Q: The target is human Ribulose-phosphate 3-epimerase-like protein 1.

Target sequence: MASGCKIGPSILNSDLANLGAKCLQMLDSGADYLHLDVMDGHFVPNITFGHPVVESLRKQLGQDPFFDMHMMVSKPEQWVKPMAVAEANQYTFHLEATENPGTLIKDIRENGMKVGLAIKPGTSVEYLAPWANQIDMALVMTVEPGFGEQKFMEDMMPKVHWLRTQFPSLDIEGDGGVGSDTVHKCAEAGANMTVSGSAIMRSEDPRSVINLLRNICSEAAQKRSLDR

Starting minibinder: QSEEELREKLESLALYIEYGLRNPDSEKIEEVVKDQIRKLLPPELAEKLIKEFEEALEEARRRQ

Predicted complex (target, then binder):
Amino acid sequence: MASGCKIGPSILNSDLANLGAKCLQMLDSGADYLHLDVMDGHFVPNITFGHPVVESLRKQLGQDPFFDMHMMVSKPEQWVKPMAVAEANQYTFHLEATENPGTLIKDIRENGMKVGLAIKPGTSVEYLAPWANQIDMALVMTVEPGFGEQKFMEDMMPKVHWLRTQFPSLDIEGDGGVGSDTVHKCAEAGANMTVSGSAIMRSEDPRSVINLLRNICSEAAQKRSLDR
Amino acid sequence: QSEEELREKLESLALYIEYGLRNPDSEKIEEVVKDQIRKLLPPELAEKLIKEFEEALEEARRRQ
């Protein structure tokens, strides 16, 4: 069986000049993990931050927080060791960014990190499926990668459902436009990990939002378990 | 194209082909496997491997 429901705030739409304080606030508000968006300007037309910032965050936040690195980069092989040195926990790379996924999966694990594998909205889930038994998590993007503030793509839910049906124990993450009005769609389809940005970051009470999202996800997951 | 790069591509293709042969009735998986073969190999090798895959796929369908 997949892990229980986990909420990972994305800090992409926050004040990145105060990233350390924002991440600490999210953890203090009950976040299960941090979803850290790395963009290199080549895979997507935006630049965010890299391993030097991640290393600084680890020093500020201590050893306990789980860092899920969403690597929106054109050469994901290049950054495995730097992210391991920065003490990231999970290296989530895009299938579309490499011709050598098997070698990359092996390299990530040899460097002590968990493996996530992401697909864009335009990439059919069958491209990911042959790798599913070698990874810890599949990330189904529900927006195009590269920008915040995009609307949730409900037509990505068949991918989530298909993955859950084919791989009952796989962790499945939804990322893009997820808040209190959309999280149930992801969870009903089979996602057990939820990335949420604006809904959490714009709230005056992020603890309440995180708890609400987790409760909605858990209720949907219980319904899926009973209907199986 | 180094020998190492070619080996890695062939290992990836073997995984896709194996997955396709385990799911012989899925037209979508067949399309994915063929697309990966064409993407990772030069055209002449890709066509040869696709033909071999199609023959193996037909055999797998007959065994069901």

A: All structures and changes in binding here are predictions, not measurements.

Q: Is it true that E8->L, K9->R and S12->T in the binder's first helix would leave binding unaffected?

A: No, predicted binding drops sharply. Leucine 8 keeps glutamate's contact with target N100 but loses target T103. Arginine 9 preserves the salt bridge to target E99. Threonine 12 still meets target W131 and adds a hydrogen bond to E99's backbone. These modest changes don't explain so large a drop.

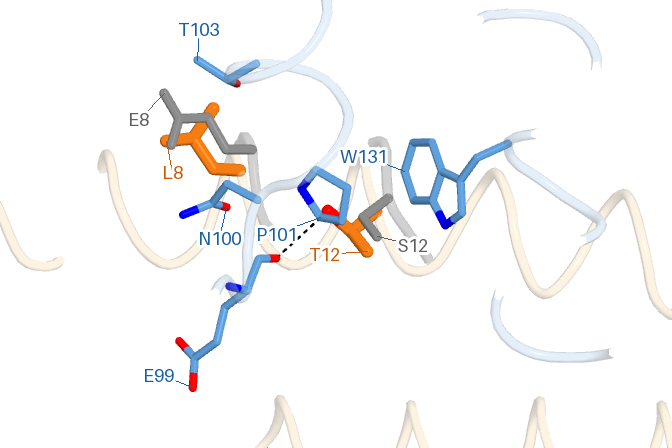
S12->T and E8->L, with old side chains gray, new ones orange, and target E99, N100, T103 and W131 blue. Dashes in these pictures mark polar contacts in a single prediction; some don't hold up in repeat predictions, and the text doesn't count them.

Q: How do E8->L, K9->R and K39->R affect recognition of the target?

A: Predicted recognition looks essentially the same. Position 8 now only grazes target N100 and T103, while the salt bridge survives. In helix 2, arginine 39 hydrogen-bonds to the backbone of target T98, where lysine merely brushed target E99. The starting design remains the running best.

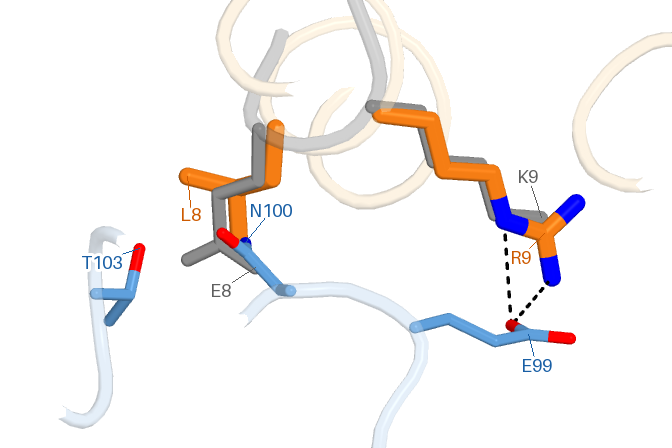
E8->L and K9->R beside target E99, N100 and T103.

Q: How do S12->I, K28->H and I29->H look for binding?

A: Poor; predicted binding deteriorates greatly. Originally, serine 12 rests against target W131, and binder K28 and I29 against target E126. The mutant cannot be placed reliably, so its contacts reveal no culprit.

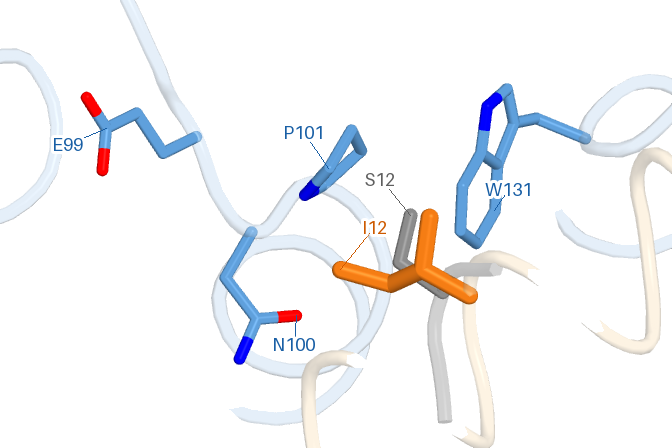
S12->I with target E99, N100, P101 and W131.

Q: Would S12->T with G20->A leave binding unaffected?

A: No, binding is expected to rise. Threonine, like serine, lies against target W131, and position 20 has no lasting target contact either way. Threonine's extra methyl may suit the indole ring, or alanine may steady the helix better than glycine. Both substitutions enter the running best.

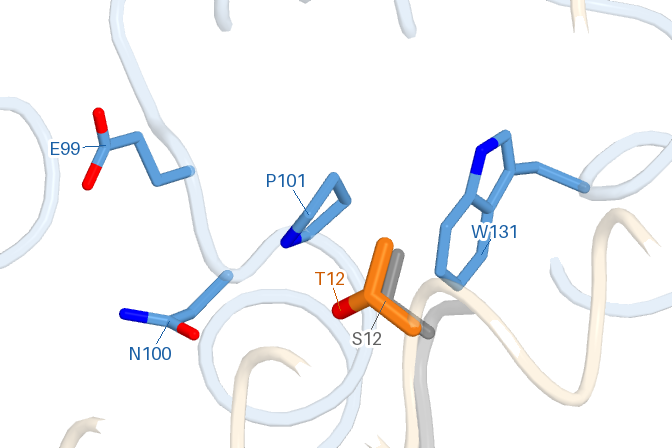
S12->T near target E99, N100, P101 and W131.

Q: What do T12->P, L15->I and Q36->E do to recognition?

A: Modelled recognition suffers badly. In the running best, position 12 meets target W131, position 15 target P130 and W131, and position 36 target Y127. The mutant has no dependable placement. Proline may distort helix 1, though its effect isn't isolated.

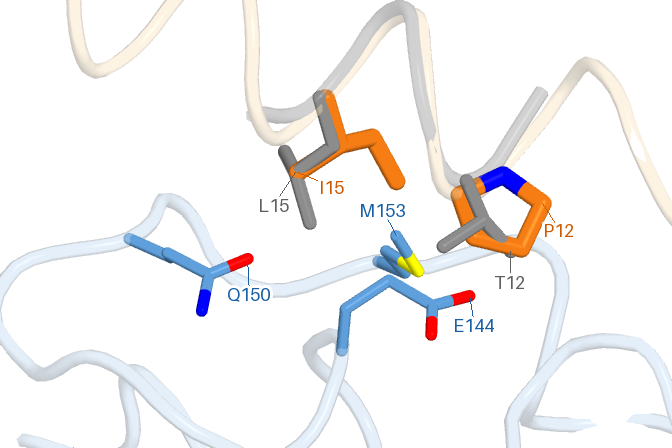
L15->I and T12->P, with the old binder laid onto the new pose near target E144, Q150 and M153.

Q: How does binding look with Y19->F, V33->T and Q36->E?

A: Poor; computed binding weakens. Phenylalanine 19 keeps tyrosine's contacts with target A129 and P130 and also reaches target W162 and F167. Position 33 stays off the interface. Glutamate 36 still meets target Y127, but binder D35 loses its packing there, as does binder L40 against target E99. A second negative charge beside D35 may be unfavorable.

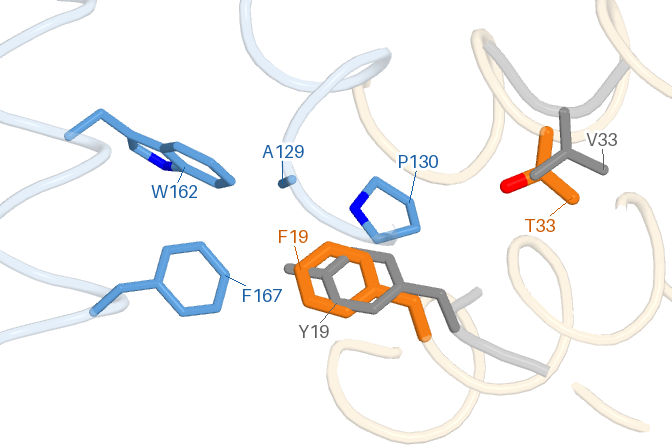
Y19->F and V33->T with target A129, P130, W162 and F167.

Q: Is it true that K9->H, V32->W and Q36->I would leave binding unchanged?

A: No, predicted binding falls steeply, and the binder's placement becomes uncertain. Beforehand, lysine 9 pairs with target E99, valine 32 fits against target E126 and Y127, and glutamine 36 touches Y127. Tryptophan may be too bulky, and mostly neutral histidine may not sustain the salt bridge.

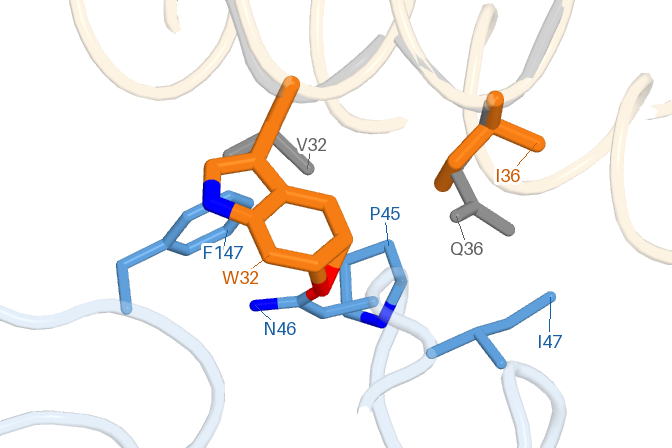
V32->W and Q36->I, with the old binder laid onto the new pose near target P45, N46, I47 and F147.

Q: What is the effect of E8->L, L15->V and Q36->I on recognition?

A: Predicted recognition improves, and all three join the running best. Leucine 8 stays against target N100, while the shorter valine 15 keeps target W131 but loses target P130. Isoleucine 36 replaces a polar contact on target Y127 with a nonpolar one, which may suit the ring. Binder T12 gains a hydrogen bond to target E99's backbone, although binder D35 and L40 lose their packing. No single substitution can take the credit.

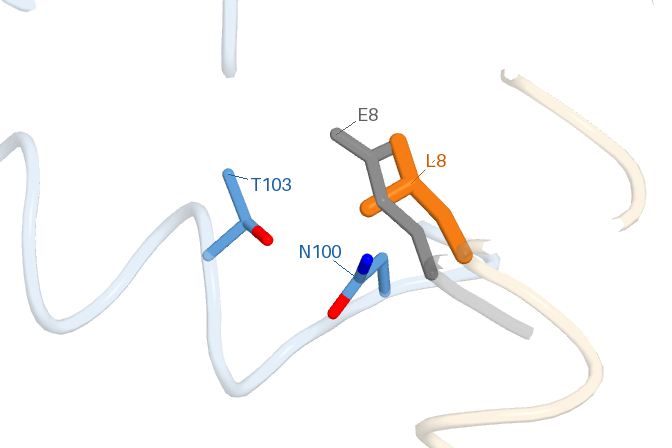
E8->L beside target N100 and T103.

Q: How does V33->T alone look for binding?

A: Promising: modelled binding improves, making this the running best. Neither side chain steadily touches the target, so the effect is presumably indirect, perhaps through how the helices settle. Binder V15 now reaches target P130, and binder L40 returns to target E99, while binder K9 loses packing there but keeps its salt bridge. The earlier loss with V33->T may therefore reflect its companions or its background.

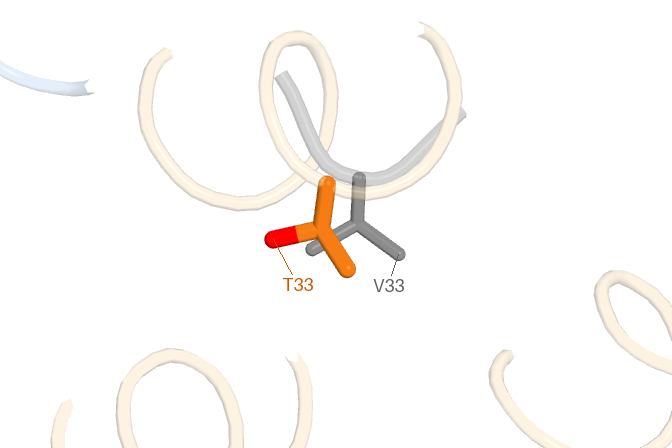
V33->T, with no target residue close enough to draw.

Q: Would L8->T, V15->M and K28->H leave binding as it is?

A: No, computed binding drops. Threonine 8 adds a hydrogen bond to its contact with target N100, and histidine 28 meets target E126 as lysine does. Methionine 15 keeps target W131 but loses target P130. That loss may contribute, though the contacts don't settle the cause.

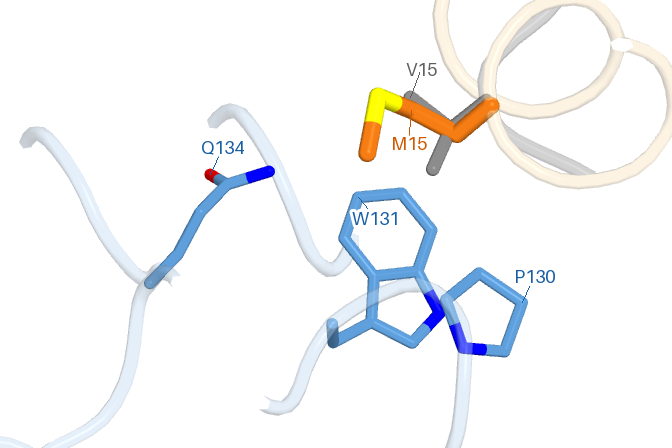
V15->M beside target P130, W131 and Q134.

Q: How does recognition respond to K9->R with K39->R?

A: It looks essentially the same in the prediction, so neither is kept. Both preserve a positive charge: position 9 still pairs with target E99, and position 39 still only skims target Y127.

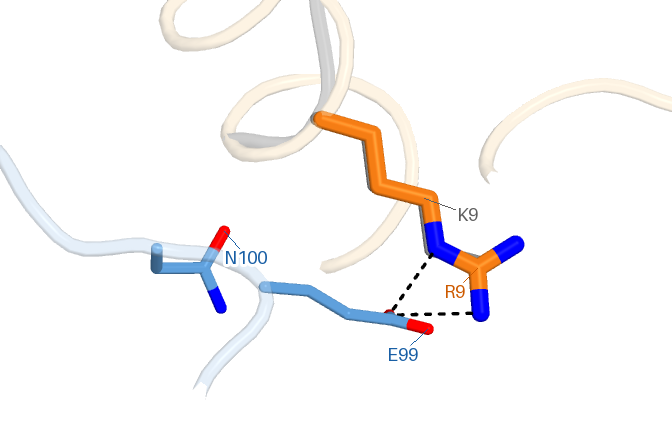
K9->R beside target E99 and N100.

Q: How do L8->D, K9->S and Y16->L look for binding?

A: Poor; predicted binding deteriorates. Aspartate 8 loosens the contact with target N100, and serine 9 gives up the salt bridge to target E99. Leucine 16 still touches target P130 and W131, but loses tyrosine's packing against target Y127 and its hydrogen bonds to Y127's backbone and W131. Binder T12 switches its hydrogen bond from E99 to N100, and binder V15 leaves P130. The lost polar interactions plausibly matter, but their shares can't be separated.

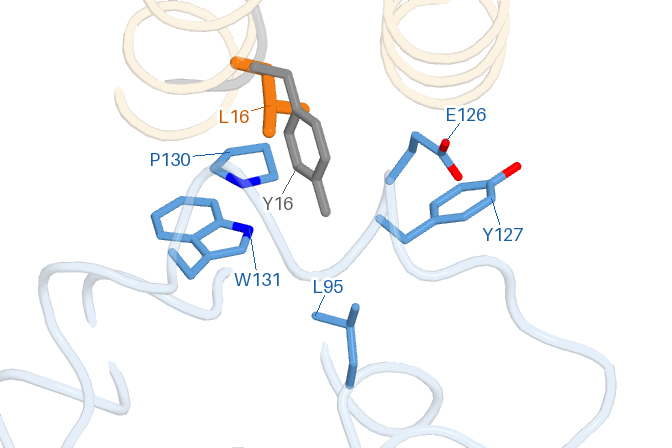
Y16->L among target L95, E126, Y127, P130 and W131.

Q: Is it true that V15->G, K39->R and P43->E would leave binding unaffected?

A: Yes, predicted binding is essentially unaffected, and the running best stands. Glycine gives up most of valine's contact with target P130 and W131, and binder T12 also leaves W131. Perhaps in compensation, binder L8 reaches target T103 and binder Y19 reaches target F167. Position 39 still grazes target Y127, and position 43, in helix 3, stays off the interface.

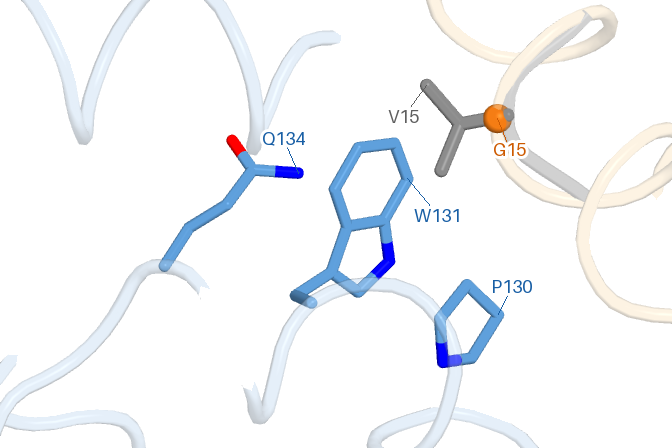
V15->G beside target P130, W131 and Q134.

Q: What do D25->K and E47->K mean for recognition?

A: Modelled recognition is about the same, and neither is kept. Position 25 lies in a loop and 47 in helix 3. Neither steadily contacts the target before or after, which probably explains why the charge reversals are tolerated.

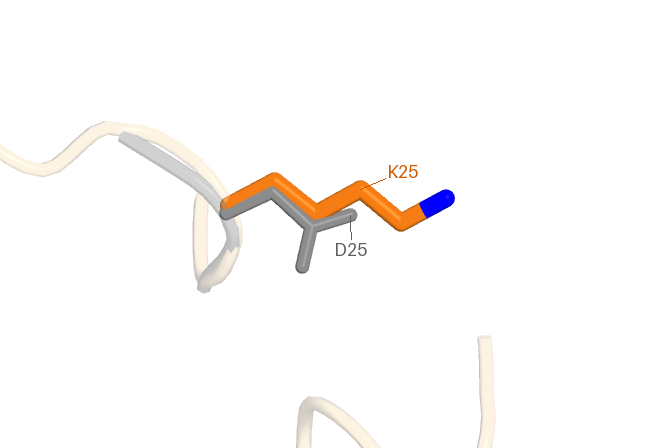
D25->K, with no target residue near enough to show.

Q: How does K9->R look on its own?

A: Unremarkable, with predicted binding about unchanged. Either side chain forms the salt bridge to target E99, suggesting that charge matters more than shape here. Lysine stays.

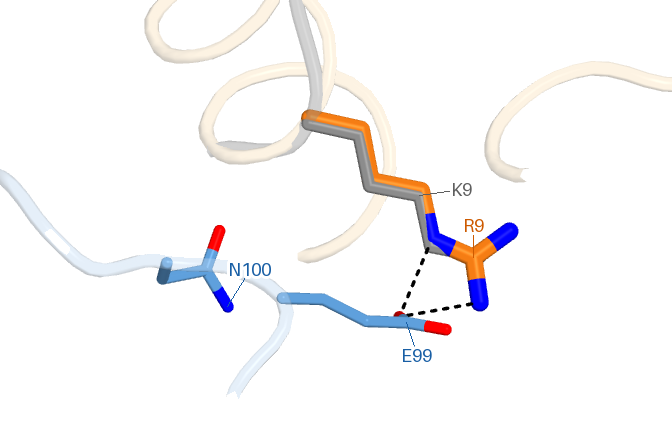
K9->R with target E99 and N100.

Q: Which design is best overall?

A: The one carrying E8->L, S12->T, L15->V, G20->A, V33->T and Q36->I. It is predicted to bind far better than the start, with a confidently modelled interface.

Final sequence: QSEEELRLKLETLAVYIEYALRNPDSEKIEEVTKDIIRKLLPPELAEKLIKEFEEALEEARRRQ

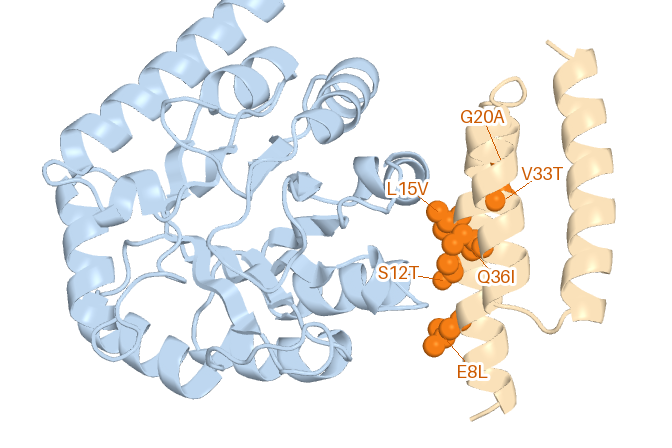
The final complex, with the target pale blue, the binder pale orange and the substituted side chains as orange spheres.

Q: What does this target want from a binder?

A: The predictions favor two helices covering the target's Y127, P130 and W131. Binder Y16 sits at the centre, supplying an aromatic ring and hydrogen bonds. Around it, they favor compact threonine 12 and valine 15 against W131, although one mutant tolerates glycine 15, and tyrosine 19 against target A129 and P130. At the edge, binder L8 meets target N100, and either lysine or arginine at 9 pairs with target E99.

On helix 2, the favored design sets K28, I29 and V32 against target E126, nonpolar V32 and I36 against target Y127, and L40 against target E99, while its D35 hydrogen-bonds to Y127. Threonine 33 improves predicted binding without steady target contact, and alanine 20 may help too.

The predictions argue against proline or isoleucine at 12, tryptophan at 32, glutamate at 36, histidine at 28, and removing Y16 or the charge at 9, though each appears only alongside other substitutions. Context also matters: leucine 8, arginine 9 and threonine 12 together sharply weaken predicted binding in the starting design, yet are tolerated in the final one.